The surface this nanobody covered ran from a short strand and loop onto neighbouring helices of a bacterial DNA repair protein, methylated-DNA--protein-cysteine methyltransferase.

The target had this sequence: MNYYQYQTVLGLLTICEENDAVIAINVGHYSENKGEKRESELIRRTYKQFVEYLDGKRKVFDLPLSLKGTDFQKQVWQALRDIPYGETRSYKQIAVAIGNPKAVRAVGMANNRNPLLIVVPCHRVIGTDGKMVGYAAGMDKKEFLLRLEGSLL

And the nanobody started as: EVQLVESGGGVVQPGGSLRLSCAASGFTLPAKVMYWYRQAAGIERELIAYIVIMGLTWYVDSVKGRFTISRDNSENTMYLQMNSLRAEDTGLYYCARNKDPNSLVVPSDEDLLHWGQGTLVTVSS

Modelled complex:
């Protein structure tokens, strides 16, 4: 496993890869150094796409991903990946999309455990009452991303 | 001719406050990101804060809670309010902005920034 860190407008970005796939993208404190601090080719490519996204020049990521979690979590994260740039969905809409319309709270929990910031676009999911659940970077960063994408004024 | 001009530096006792200003002129568009850096003697310049035109801010841990960055986009002016100043805050303070005004990238290459000339802050104990 390799990881590397970059300063961004969202804060300190950490990118982790393993077995030629991206496994984590986080912002903020990196409390555990697992693996080697090494800027691999995949990490550089991931960061390049992240830069293009922040500059408004990229709307879709093209990266090999390895999502680790329960079957339910993976269903949620895949449904998040289907949300187009510039659009949002409610937690209820995601629950319906995965065939489990009663699982709204569990969808919120899975959304909060998103391992791949932005690339799996959990920021595109909002509450029907405007409640934001579990965005690790905070509500100001979620608002920033939505404004960047043109889905919020 | 594009310019960034810092002002408001000076000598202050520990625990004191200063307010720095950065006036931008000669630019046709405000930059989406503006930055404060500082440089103590014999040390490389350190990014300490930035502000995005949409309101997002960031601070390095050593100044978080003590310094507040703000900007007035209508006046092309950025400010740094520095409270609870310490001896280790002594240095030259530079404002900067992206050469590409539409970029949201925090550059690792300082040649991608327009720089001011700096204003000296001295915190004497």
């Amino acid at each position: 496993m390799n990881y590397y860190q970059y300063q961004t407008v969202l804060g300190l970005l950490t990118i982790c890869e393993e077995n030629d796939a991206v496994i984590a993208i986080n912002v903020g404190h990196y409390s555990e150094n697992k693996g080697e601090k090494r800027e691999s080719e995949l990490i550089r490519r991931t960061y390049k796409q992240f830069v293009e996204y922040l500059d408004g020049k990229r709307k879709v990521f093209d990266l090999p991903l390895s999502l680790k979690g329960t079957d339910f979590q993976k269903q949620v994260w895949q449904a998040l990946r289907d949300i187009p740039y510039g659009e949002t969905r409610s937690y209820k809409q995601i629950a319906v999309a995965i065939g489990n319309p009663k699982a709204v709270r569990a969808v919120g929990m899975a959304n909060n455990r998103n391992p791949l910031l932005i690339v799996v676009p959990c920021h595109r999911v909002i509450g029907t009452d405007g409640k934001m659940v579990g965005y690790a970077a905070g509500m100001d960063k979620k608002e920033f991303l939505l404004r960047l994408e043109g889905s919020l004024l | 001719e594009v310019q960034l001009v810092e002002s408001g530096g000076g000598v202050v006792q520990p625990g004191g406050s200063l307010r720095l200003s950065c006036a931008a002129s000669g630019f046709t568009l405000p930059a989406k990101v503006m930055y404060w850096y500082r440089q103590a003697a014999g040390i490389e310049r350190e990014l300490i804060a930035y502000i995005v035109i949409m309101g997002l801010t960031w601070y390095v841990d050593s100044v978080k809670g003590r310094f507040t960055i703000s900007r007035d986009n209508s006046e092309n002016t950025m400010y740094l309010q520095m409270n609870s100043l310490r001896a280790e805050d002594t240095g030259l303070y530079y404002c900067a902005r992206n050469k590409d005004p539409n970029s949201l990238v925090v550059p690792s290459d300082e040649d991608l920034l327009h720089w001011g000339q700096g204003t000296l802050v001295t915190v004497s104990s």

Every structure here was modelled, and every verdict on binding was a prediction drawn from those models, with nothing measured. Numbering runs sequentially along each chain, without an antibody scheme.

At the start, the binder's CDR2 laid Tyr50, Val52 and Trp58 along target residues Gln7 to Val9, and Met54 and Leu56 against the helix carrying Phe144. From CDR3, Leu104 and Val105 met the target helix bearing Val51, Leu54 and Asp55. Each trial mutated the working design, meaning the best one so far.

Introduced into the starting binder, Tyr50Arg gave a lower predicted affinity. The tyrosine had rested on the target's Val9 and hydrogen-bonded to Gln7 and the backbone of Thr8 and Val9. With arginine, the binder could not be placed reliably, leaving no new contacts to interpret.

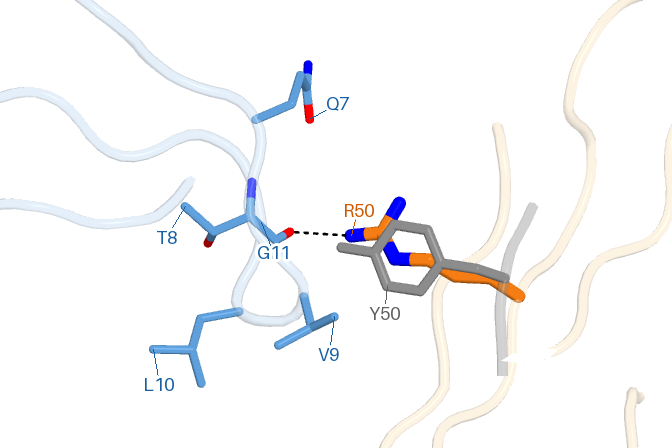
Tyr50Arg beside target residues Gln7 to Gly11, with the old side chain gray, the new one orange and the target's residues blue. These views use one predicted model apiece and draw its polar contacts as dashes; a bond that most other predictions lack is treated as absent in the text.

In terms of binding the target, Val105Asn was predicted to make the binder superior to the working design. Valine had simply leaned on the target's Val51. Asparagine kept that contact and added hydrogen bonds to the Val51 backbone and to Asp55, which probably explained the gain. Binder Val52 also reached target Phe144, and the mutation was carried forward.

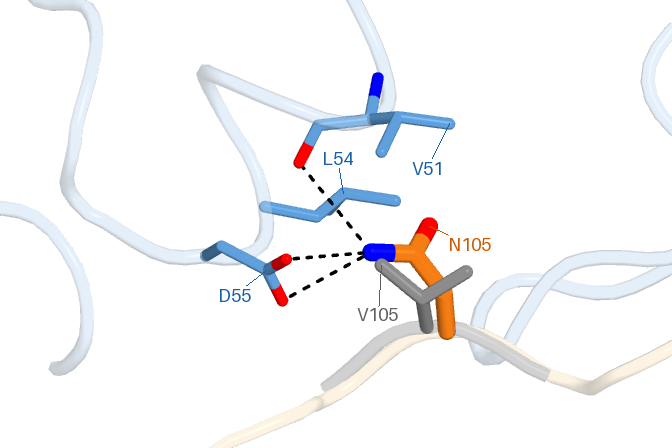
Val105Asn with target Val51, Leu54 and Asp55.

A note on Met54Asp: predicted binding went down. Methionine had lain against the target's Phe144 and Arg147, whereas aspartate only grazed Phe144. Binder Val52 and Leu56 also lost touch with target Phe144 and Leu10, respectively. A short, charged side chain seemed a poor cover for this aromatic patch.

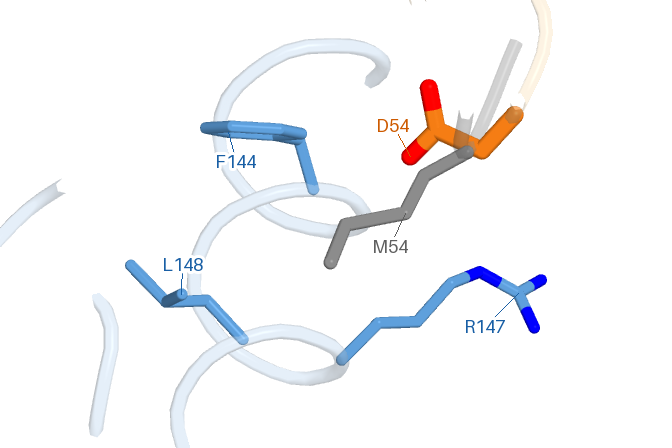
Met54Asp with target Phe144, Arg147 and Leu148.

Introduced again, now alongside Asn105, Tyr50Arg left the predicted affinity severely compromised. It removed a ring that touched target Val9 and a side chain that bonded to Gln7 and the Thr8 backbone, and again no trustworthy complex emerged. A positive charge may have been hard to accommodate beside the valine.

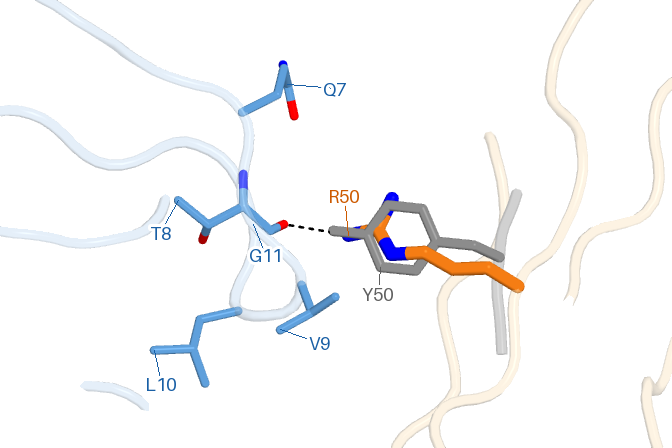
Tyr50Arg with target Gln7, Thr8 and Val9.

As a partner for the target, the Trp58Asn variant was computed to be inferior to the working design. Tryptophan had covered target Gln7. Asparagine instead hydrogen-bonded to the backbone of Val9 and Gly11, while binder Tyr50 settled against target Thr8. Apparently the new bonds did not repay the loss of the broad ring.

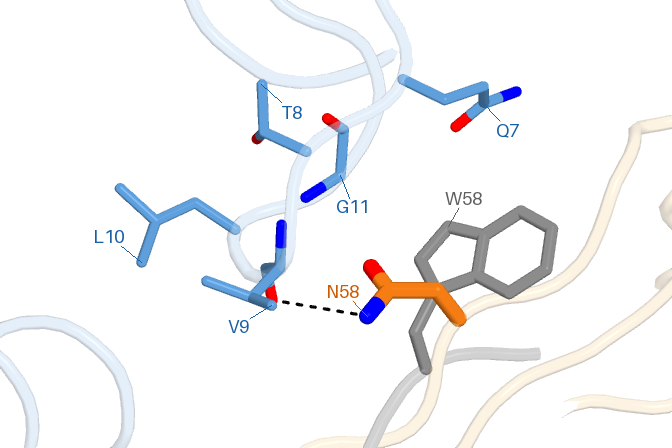
Trp58Asn with target Gln7, Val9 and Gly11.

With Asn105Ser, modelled binding fell. Serine scarcely reached target Val51 and made neither of asparagine's hydrogen bonds, and binder Val52 parted from target Phe144. Polarity alone seemed insufficient without the amide's reach.

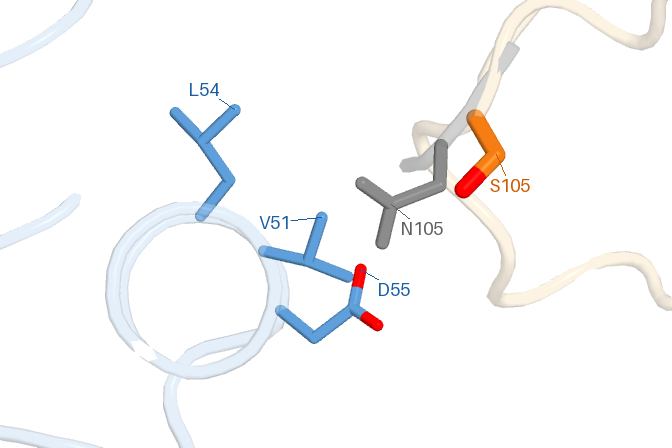
Asn105Ser with target Val51, Leu54 and Asp55.

Placed in the binder, Leu104His gave a far weaker predicted affinity. Leucine had nestled against target Leu54 while its backbone bonded to Asp55. The histidine variant had no dependable bound structure, so I can only suggest that a polar ring suited this greasy spot badly.

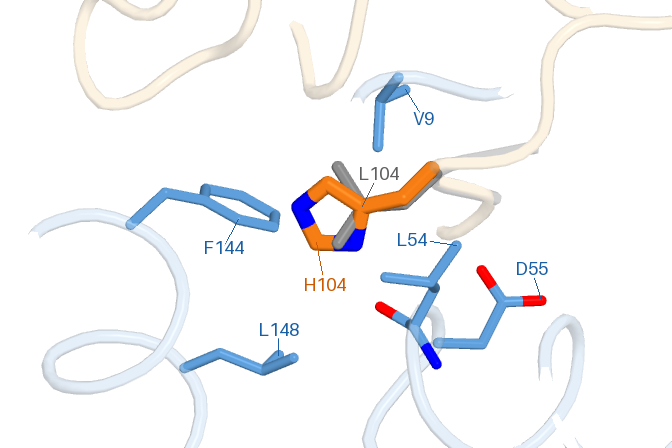
Leu104His with target Leu54, Asp55 and Phe144.

For binding the target, Trp58Tyr was expected to leave the binder behind the working design. Tyrosine preserved the contact with target Gln7 and added one with Gly11, so the contacts did not explain the drop. Perhaps tryptophan's larger surface mattered, which would also fit the asparagine result.

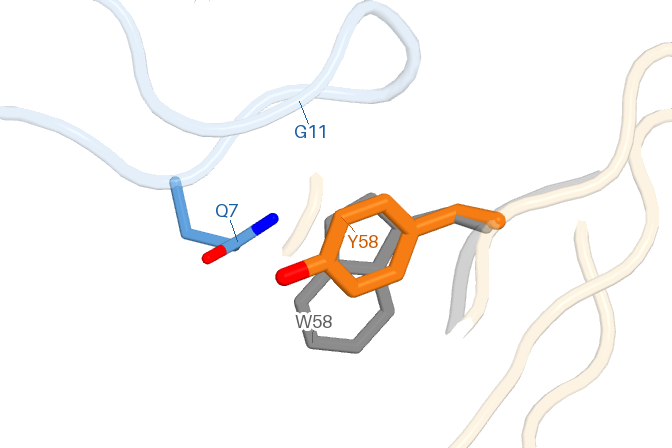
Trp58Tyr with target Gln7 and Gly11.

As for Asn105Met, predicted binding dropped sharply. Methionine's side chain could not supply the hydrogen bonds to target Asp55 and the Val51 backbone, and its placement remained uncertain. Like valine and serine, it lacked the amide this site appeared to prefer.

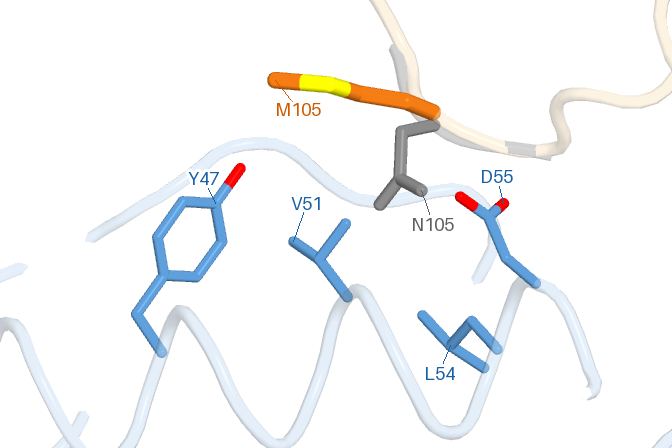
Asn105Met with target Tyr47, Val51, Leu54 and Asp55.

Built into the binder, Leu56His greatly reduced the computed affinity. Leucine had fitted among the target's Leu10, Asp140 and Phe144, while histidine yielded no convincing arrangement. A flat, polar ring plausibly made a poor substitute in that space.

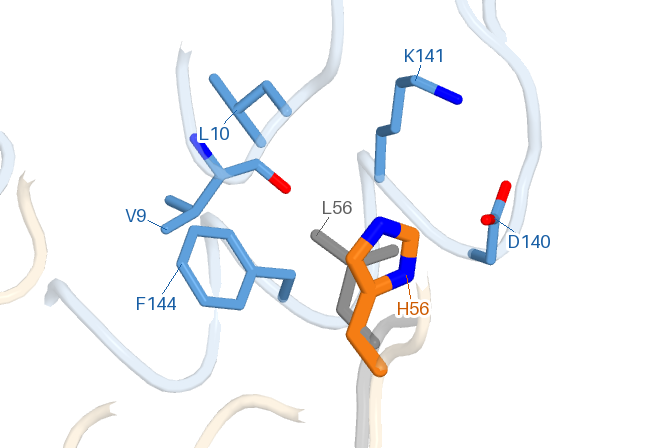
Leu56His with target Leu10, Asp140 and Phe144.

In predicted binding, Leu56Ile made the binder far inferior to the working design. Here too, leucine's contacts gave way to an unreliable model. Isoleucine is similarly hydrophobic but branches closer to the backbone, so the two trials together suggested that shape mattered at this position.

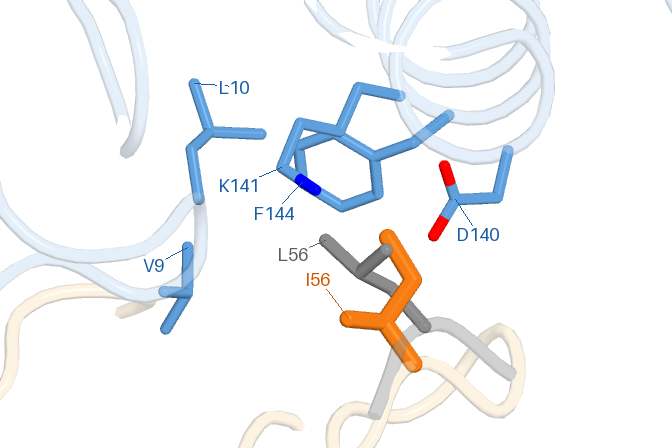
Leu56Ile with target Leu10, Asp140 and Phe144.

Turning to Asn102Tyr, expected binding went down steeply. Both side chains merely brushed target Asp55, which explained little. However, binder Asn105 lost its hydrogen bond to the target's Val51 backbone, hinting at an indirect disturbance of CDR3.

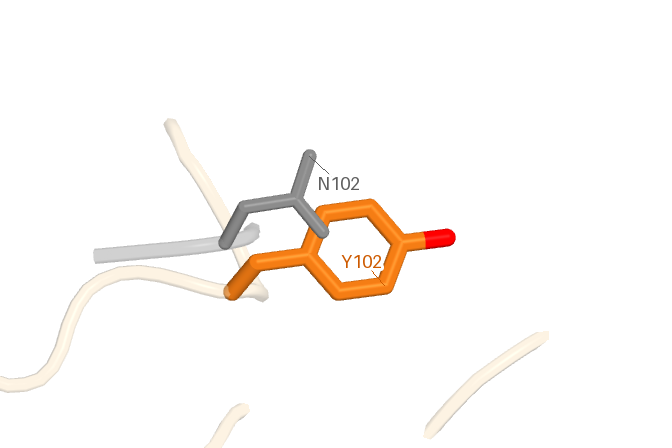
Asn102Tyr, with no target residue near enough to be drawn.

Introduced into the binder, Tyr50Met gave a greatly improved predicted affinity. Methionine gave up the hydrogen bonds to target Gln7 and Thr8 but stayed against Val9, and the binder's framework residue Leu47 now met Gln7. Those bonds were evidently dispensable, and a flexible, uncharged chain may have fitted the valine better than tyrosine or arginine. Met50 joined Asn105 in the working design.

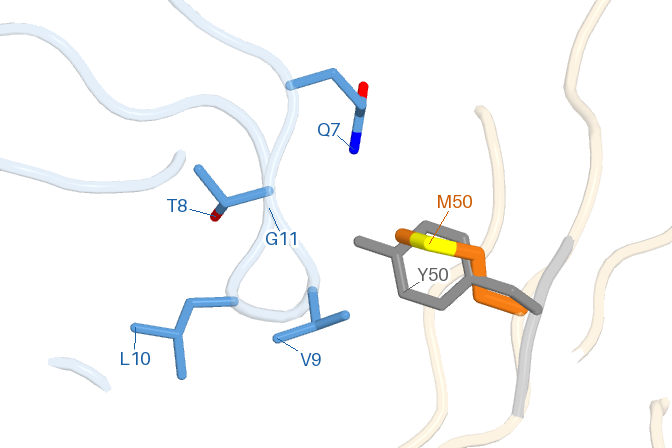
Tyr50Met with target Gln7, Thr8 and Val9.

Against the target, Ser103Gly was predicted to make a much poorer binder than this working design. Serine had made only glancing contact with target Asp55, yet the glycine variant could not be positioned with confidence. Contacts did not account for that, though glycine's extra freedom may have loosened CDR3.

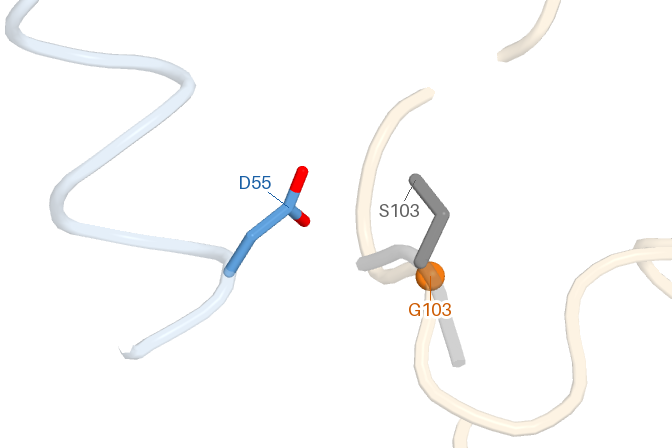
Ser103Gly with target Asp55.

A note on Met54Phe: predicted binding went up. In the working design, methionine had touched only Phe144 of the target, whereas phenylalanine spanned Phe144, Arg147 and Leu148. Its ring probably buried more of this helix face, where even arginine offers a nonpolar stem. Phe54 was kept.

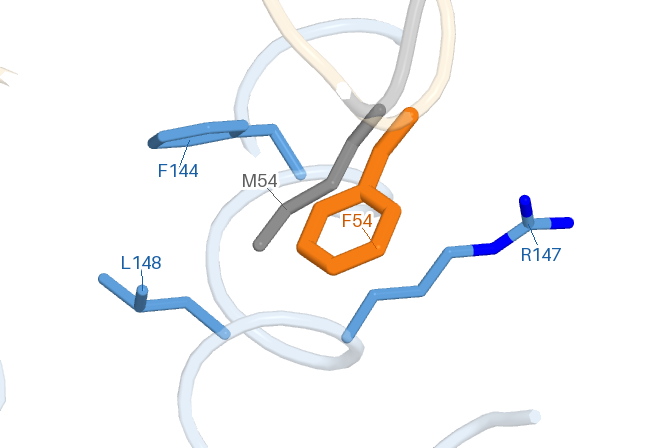
Met54Phe with target Phe144, Arg147 and Leu148.

Put into that binder, Phe54Asn gave a much lower modelled affinity. Asparagine retained target Phe144 but let go of Arg147 and Leu148, and binder Leu56 lost target Lys141. A new hydrogen bond from binder Ser103 to target Asp55 apparently could not offset the lost packing.

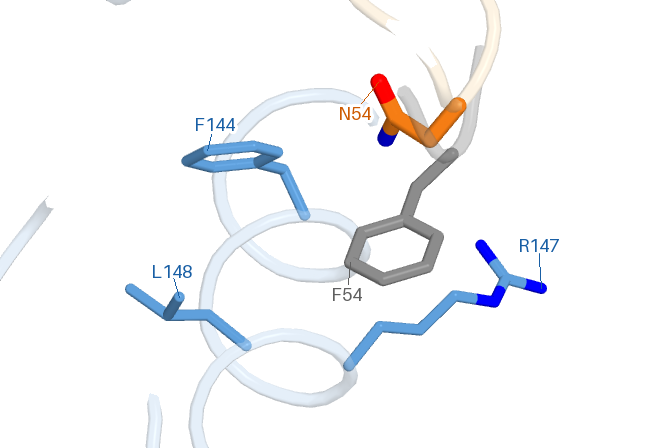
Phe54Asn with target Phe144, Arg147 and Leu148.

In terms of computed binding, Phe54Gly left the binder inferior to the working design. Glycine held no consistent contact, and binder Val52 and Leu56 slipped from target Phe144 and Lys141, respectively. Elsewhere, binder Met50 reached target Gln7, while binder Asp61 and Ser103 hydrogen-bonded to target His29 and Asp55. Those gains may have softened the loss compared with asparagine.

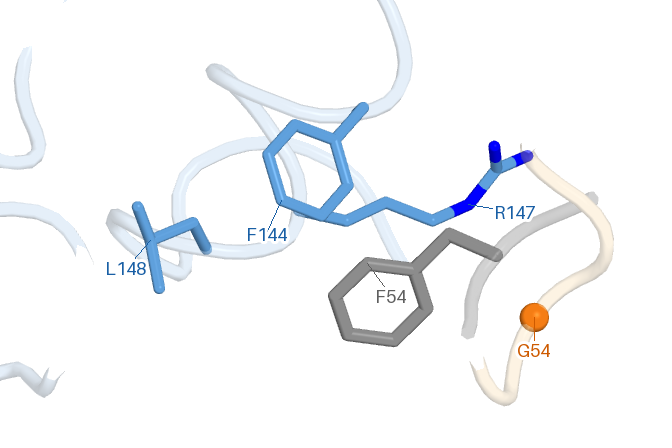
Phe54Gly with target Phe144, Arg147 and Leu148.

The best design overall thus carried Tyr50Met/Met54Phe/Val105Asn. It was predicted to bind far better than the start, with a confidently modelled interface, and its sequence was: EVQLVESGGGVVQPGGSLRLSCAASGFTLPAKVMYWYRQAAGIERELIAMIVIFGLTWYVDSVKGRFTISRDNSENTMYLQMNSLRAEDTGLYYCARNKDPNSLNVPSDEDLLHWGQGTLVTVSS

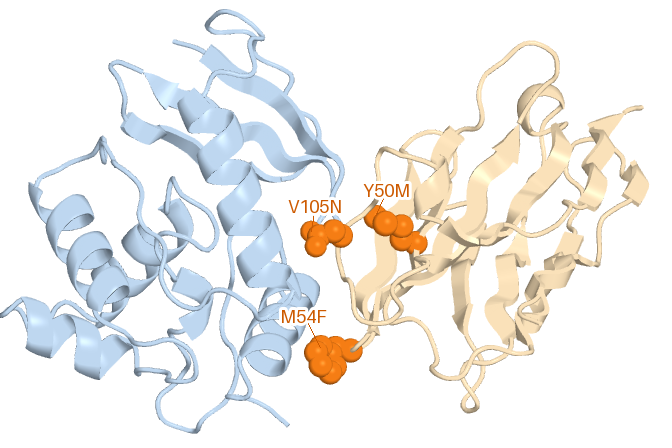
The whole final complex, with the target pale blue, the binder pale orange and the Tyr50Met/Met54Phe/Val105Asn side chains as orange spheres.

So what did this target want from a binder? The predictions favored nonpolar cover for the target's Val9, supplied by binder Met50 with Val33, Val52 and Val106, and a large ring, Trp58, over target Gln7. On the target's Phe144 helix, they favored an aromatic side chain at binder position 54 and specifically leucine at 56. On the other helix, they preferred binder Leu104 against target Leu54, and an amide, Asn105, touching target Val51 and bonding to Asp55.

They disfavored arginine at binder position 50, small or polar residues at 54, smaller side chains at 58, serine or methionine at 105, and histidine in place of Leu56 or Leu104. They also argued for keeping Asn102 and Ser103, although both hardly met the target. In these models, new hydrogen bonds seemed to help when the existing packing survived, and did not make up for removing a large ring.